# Minibinder replacements against a DUF1934 protein

The target is a DUF1934 domain-containing protein from Oscillospiraceae.

Target sequence: MSKDVMIRIKGVYTVENDQTTAELFTKGKMYKKNNHTYLTYEETETTGYEGCTTTLKIEDQGRVTMMRRGSTSSHLVLQPGIRNIGRYTVYGSPMEIGVFAENLEWKLTDDSASLHMAYTLDMNSVLMSENELFIDVSQVEDSHPHS

Starting binder: MDYKELLELILEIAERVKSVEGKTKQKVRVMSWLIKALKNLREEQKEAGNEEDAKFLEELIEQLKSLKPEYREEYRKLIQ

Predicted complex (target, then binder):
């Protein structure tokens, strides 16, 4: 059953010695299917993926799959301590990206979530970026202006 | 992926970035990735004694640096 949620995402991205931060606060959906939790939301210009939909598949055995569809696409499997080969499309050009998760932690309830994901991306084993995502998911509440 | 295949992929992506209008965070991210990949290839060619390839790669690195979205006006002229 799909639920409307607010999703707060803070991303910290490091390329070589240059660190950047991006924050997104947006509406999304949270649902369970086959004992997995899914989070889905629309990207904005703030994250650089305007026009894309991102889905996180959270598996209770300690794996997170990050999927993106739209003007760019990707399928990245994060497993702590294991380097997986992901698919990434950049302006129509497919490429293989190595994904190595250093840490994945989360707490899930029926209508909320808190996630921390630390992972690296490489191309042909050359480190491209180090990434940290902090994700907080909360139930959409009815807003009744008091004044 | 071998040297030729990786270089061809980098050049293909660079051409597509040149054809996209506007400055975006994705362009900056992709350009940084391409430059880092080229720098790595350059060092590999230097270590292998391939001076001509290393010089060619250095020239490509400088070309991509001049296209970074931080210089938006110049970038637009290059892709018009």

All structures and outcomes here are computed predictions, untested by experiment.

1. The M1N, R29I, V30Y form of the binder is predicted to grip the target far less tightly than the starting design, which stays the running best. Originally, the binder's M1 backbone hydrogen-bonds to target N124, while on helix 2, R29 hydrogen-bonds to target Y49 and the T47 backbone, and V30 rests on target V90. Isoleucine cannot make arginine's bonds and tyrosine may crowd its site, but the mutant has no reliable placement to show which matters.

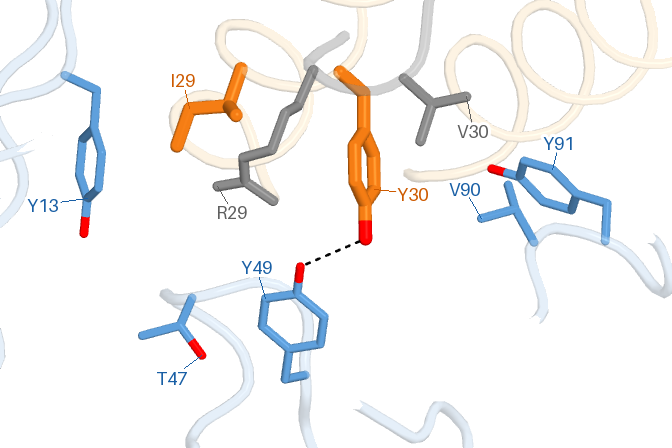
V30Y and R29I near target T47, Y49 and V90, with old side chains gray, new ones orange and target residues blue. In every panel, a dashed line is a polar contact in that particular model; the text goes by what most predictions agree on, which may be fewer bonds.

2. The Q26R replacement reduces predicted affinity for the target and is dropped. Q26, on binder helix 2, lies against target Y91. The longer, charged arginine may fit poorly beside that ring, although its own contacts are uncertain.

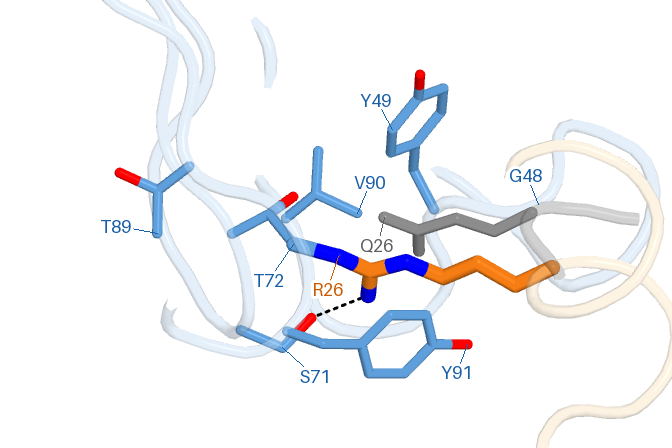
Q26R with target G48, Y49, S71 and Y91.

3. For the R16L mutant, the modelled interface binds far worse. R16, on binder helix 1, lies along target Y91 and G92 and hydrogen-bonds to S93 and the Y91 backbone. Leucine has no side-chain donors, which may be why the mutant finds no convincing position on the target.

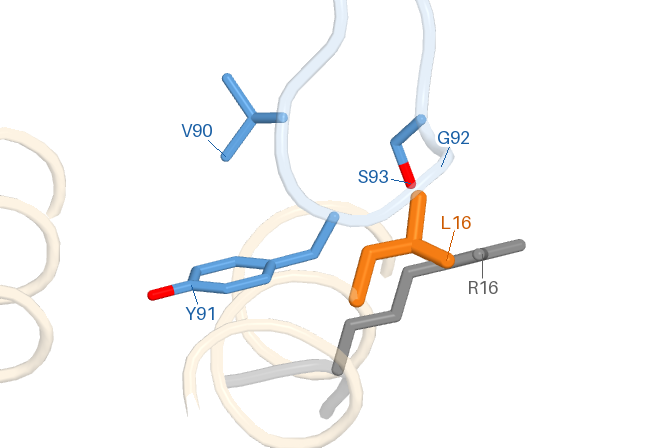
R16L laid onto the earlier design's pose, beside target Y91, G92 and S93.

4. With M1F, V30A and K36E, this binder is expected to grip the target far worse. The original residues meet target N124, V90, and E16 with L127, respectively. Alanine offers less nonpolar surface than valine, and a glutamate on helix 2 could repel target E16. The bound arrangement is unresolved, and the replacements cannot be judged separately.

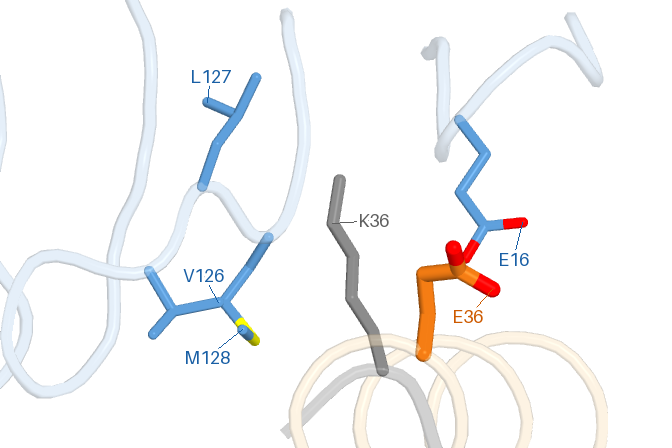
K36E laid onto the earlier design's pose, near target E16, V126 and L127.

5. The R16Y mutant is predicted to bind far more weakly than the running best. Its contacts cannot be assigned, but a rigid ring with a hydroxyl is unlikely to reproduce arginine's bonds to target S93 and the Y91 backbone. Taken with R16L, this suggests that the site needs flexible hydrogen-bond donors more than bulk.

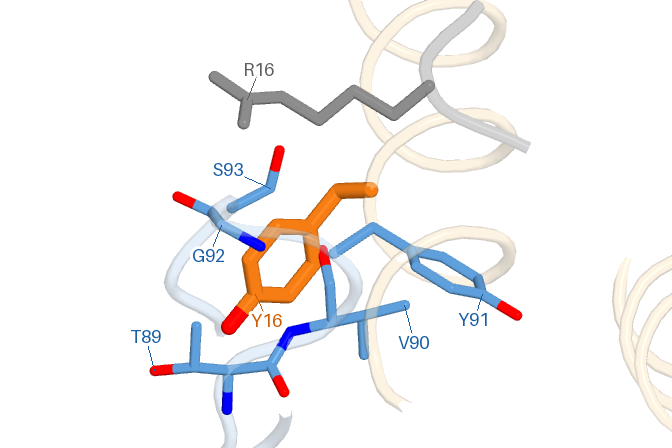
R16Y laid onto the earlier design's pose, beside target Y91, G92 and S93.

6. The L6S form of the binder grips the target less tightly in the prediction. L6, on binder helix 1, sits against target M123. Small, polar serine probably gives up that hydrophobic contact, though where the mutant sits is unclear.

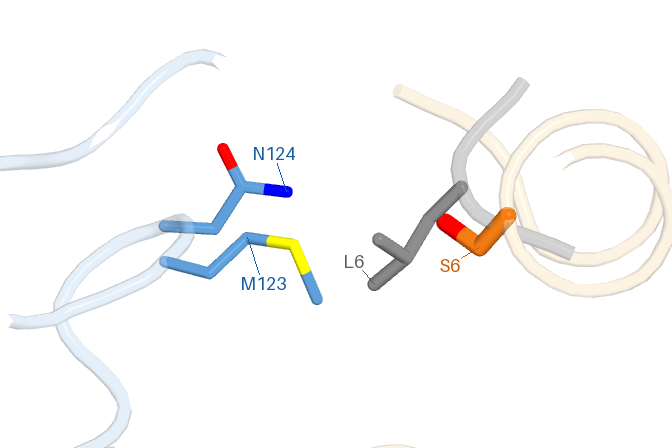
L6S with target M123 and N124.

7. Together, L6A, Q26A and V30F sharply reduce computed affinity for the target. The alanines shorten the binder side chains that meet target M123 and Y91, while phenylalanine adds a large ring where valine meets target V90. Lost packing and crowding are both plausible, and no dependable complex distinguishes them.

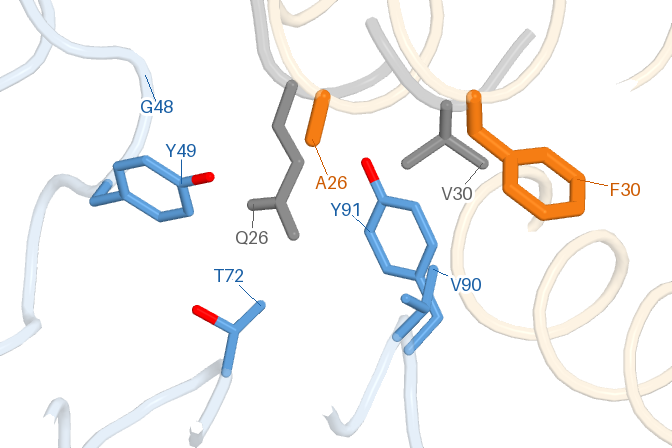
Q26A and V30F laid onto the earlier design's pose, near target Y49, V90 and Y91.

8. For the K27E mutant, predicted binding is far worse. K27, on binder helix 2, only grazes target Y91, and the glutamate cannot be placed with confidence. The charge reversal may matter, but the contacts do not explain so large a loss.

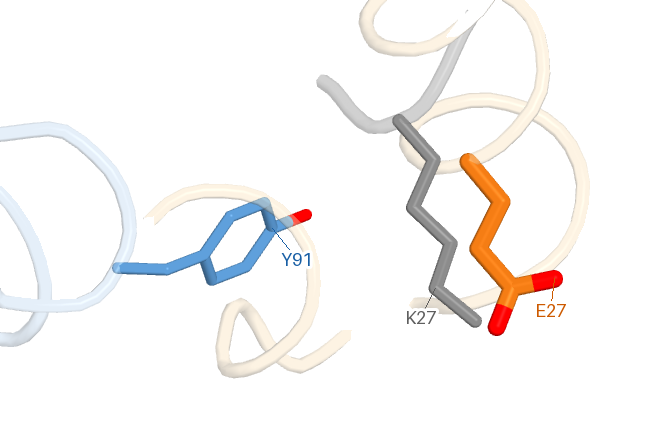
K27E laid onto the earlier design's pose, beside target Y91.

9. With M1L, K27W and W33Y, this binder is modelled to grip the target far worse. W33, on binder helix 2, presses against target Y88 and M128, a surface that tyrosine may cover less fully. The mutant also alters the residue next to target N124 and adds bulk near Y91. Its binding geometry is uncertain, and no single replacement can be blamed.

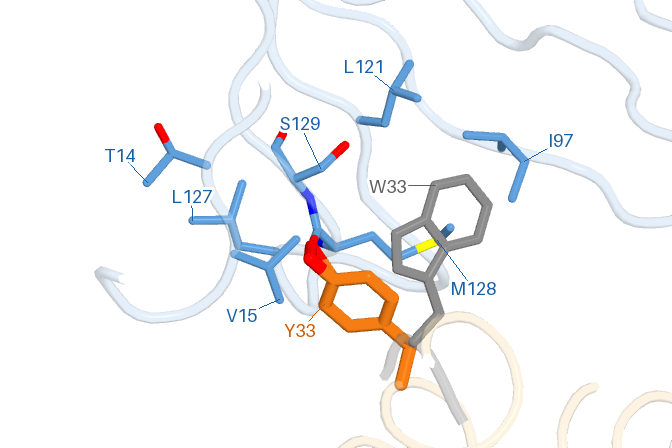
W33Y with target V15, L121, L127 and M128.

10. The mutant carrying V30K, K36A and K39R is expected to bind more weakly than the running best. These helix 2 replacements put a charge by nonpolar target V90, remove the long side chain lying on target E16 and L127, and keep a positive charge where K39 brushes E16. The first two look more disruptive, but this is an inference without a trustworthy bound structure.

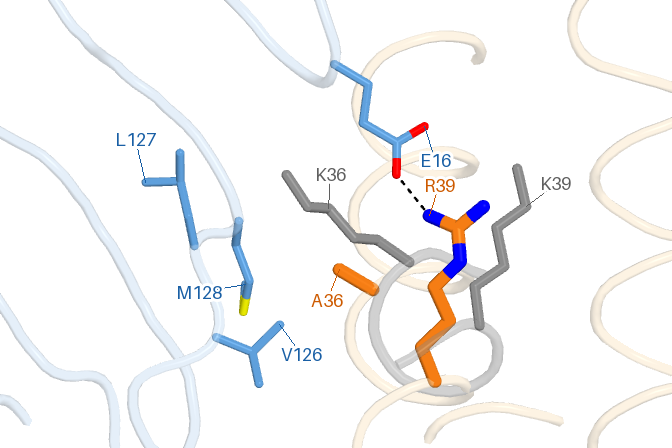
K36A and K39R with target E16, V126 and L127.

11. The A37Y form of the binder is predicted to grip the target far less tightly, so the starting design remains the running best. A37, on binder helix 2, scarcely reaches target M123 and M128. Tyrosine may be too large, rigid or polar for the space by these methionines, though its position is not established.

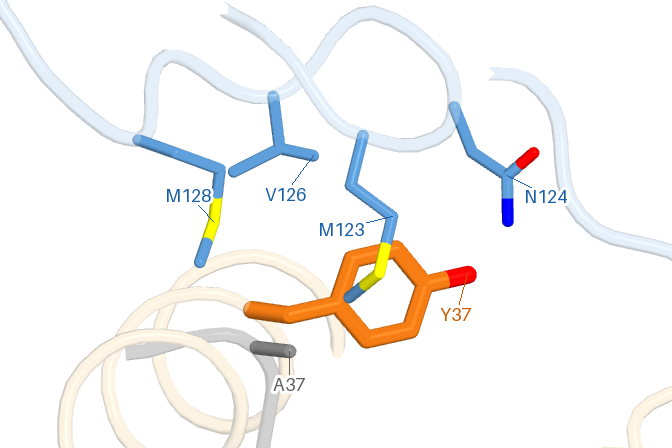
A37Y with target M123, V126 and M128.

12. The K25F, A37L and E58K replacements greatly enhance predicted affinity, and all are carried into the new running best. On binder helix 2, K25 lay against target T46 and G48 and hydrogen-bonded to the T46 backbone, whereas F25 rests on the target's strands at Y13, T20 and A22. L37 nestles against target M123, V126 and M128, suggesting that leucine fills a space that alanine leaves open and tyrosine fits poorly. Position 58, on binder helix 3, has no lasting target contact in either form.

Elsewhere, binder M1, I13 and K23 gain packing against target M123, M95 and G48, respectively, while binder Q26 and R29 lose theirs against Y91 and Y49. Better hydrophobic coverage is a likely reason for the gain, but no replacement is tested alone.

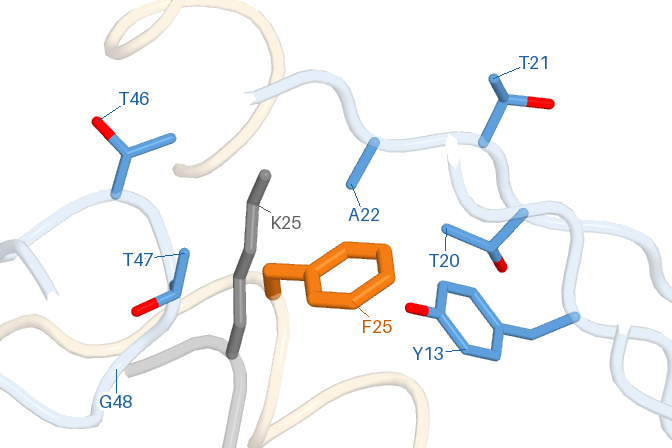
K25F with target Y13, T20, A22, T46 and G48.

13. For the M1N, F25K, R72N mutant, the computed interface binds far worse than the running best. N1 loses methionine's contact with target M123, and N72, on binder helix 3, loses arginine's salt bridge to target D18. The restored K25 leaves the strand surface for target E45, T46 and G48. The binder also shifts: its Q26 trades target T47 and G48 for S71, and its R29 engages G48 and Y49. Any of these changes could contribute.

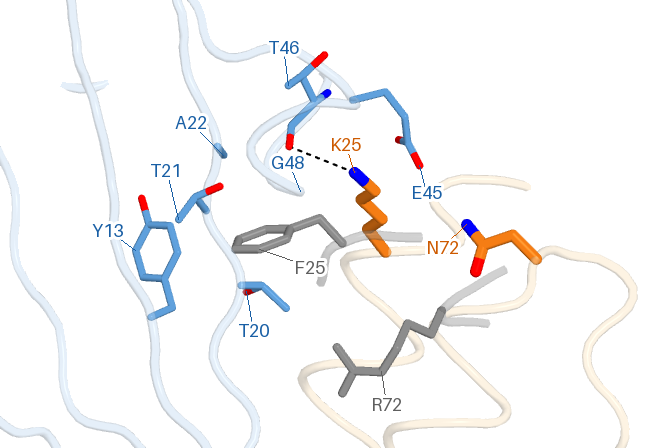
F25K and R72N with target Y13, T20, A22, E45 and T46.

14. With E21K, this binder is predicted to grip the target about the same, and the replacement is not kept. Position 21 lies in a binder loop, where neither side chain makes a persistent target contact. That probably explains why reversing its charge is tolerated.

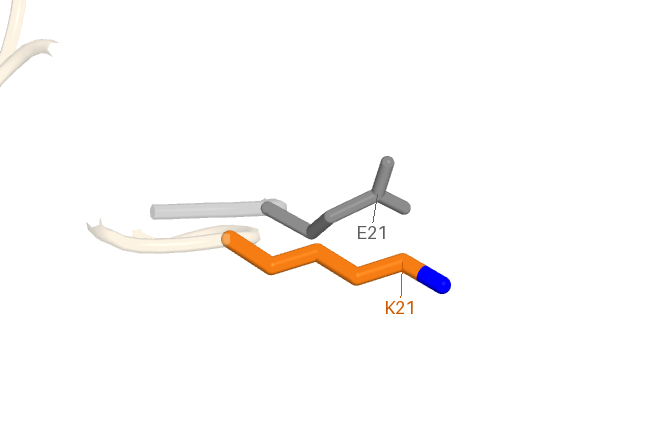
E21K, with no target residue close enough to be drawn.

15. The V17S, F25K, Q26M mutant is modelled to bind far more weakly than the running best. Before the change, binder V17 on helix 1 touches target Y91, F25 covers target Y13, T20 and A22, and Q26 hydrogen-bonds to target Y49 and the T47 backbone. Serine and lysine plausibly weaken the packing, and methionine lacks glutamine's amide. The mutant has no clear docking position, and the effects are not separable.

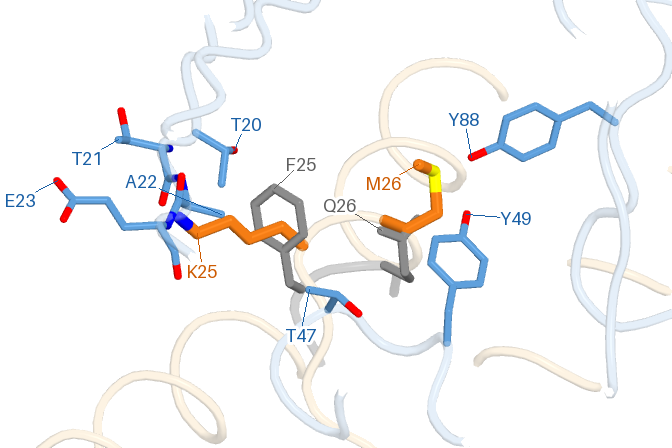
Q26M and F25K laid onto the earlier design's pose, near target T20, A22, T47 and Y49.

16. The V28I form of the binder is predicted to grip the target more tightly and becomes the running best. At this helix 2 position, both valine and isoleucine only skim target T20, so direct contact does not explain the gain. Binder F25 now also reaches target T21 and T47, and binder Y75 hydrogen-bonds to the T46 backbone, while binder E12 loses its bond to S93 and K23 its contact with G48. The extra methyl group may subtly reseat the binder.

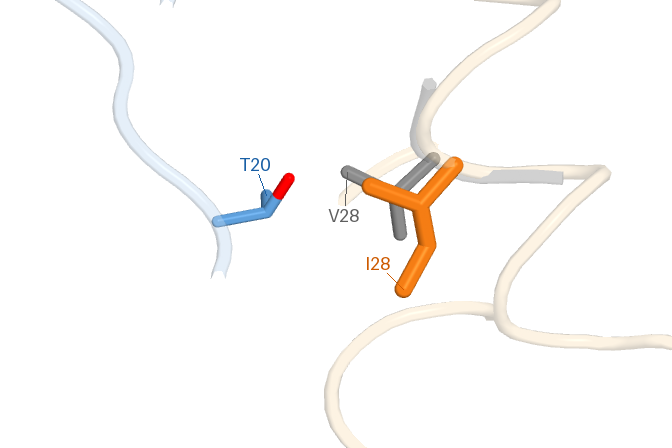
V28I beside target T20.

The overall best design carries K25F, V28I, A37L and E58K. It has a confidently modelled interface and is predicted to bind far better than the start.

Final binder: MDYKELLELILEIAERVKSVEGKTFQKIRVMSWLIKLLKNLREEQKEAGNEEDAKFLKELIEQLKSLKPEYREEYRKLIQ

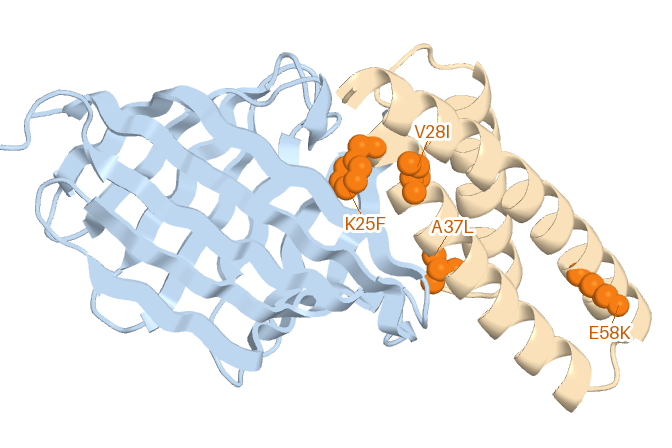
The whole final complex, with the target pale blue, the binder pale orange and side chains that differ from the start as orange spheres.

The predictions favor a binder whose helix 2 presents well-fitted hydrophobic side chains: an aromatic ring at 25 for target Y13, T20 and A22, valine at 30 for V90 and Y91, tryptophan at 33 for Y88, L121 and M128, and leucine at 37 for M123, V126 and M128. These preferences rest on contacts and combined replacements. Single replacements support leucine at binder position 6, against target M123, and isoleucine at 28.

Around this core, the favored design keeps polar partners. Binder R16 hydrogen-bonds to the target's Y91 to S93 turn, and binder Q26 to T47 and Y49. Binder K36 and K39 pair with target E16, and binder K68 and R72 with D18, although none of these salt bridges is tested alone. The changes to avoid in the binder are leucine or tyrosine at 16, serine at 6, arginine at 26, glutamate at 27 and tyrosine at 37.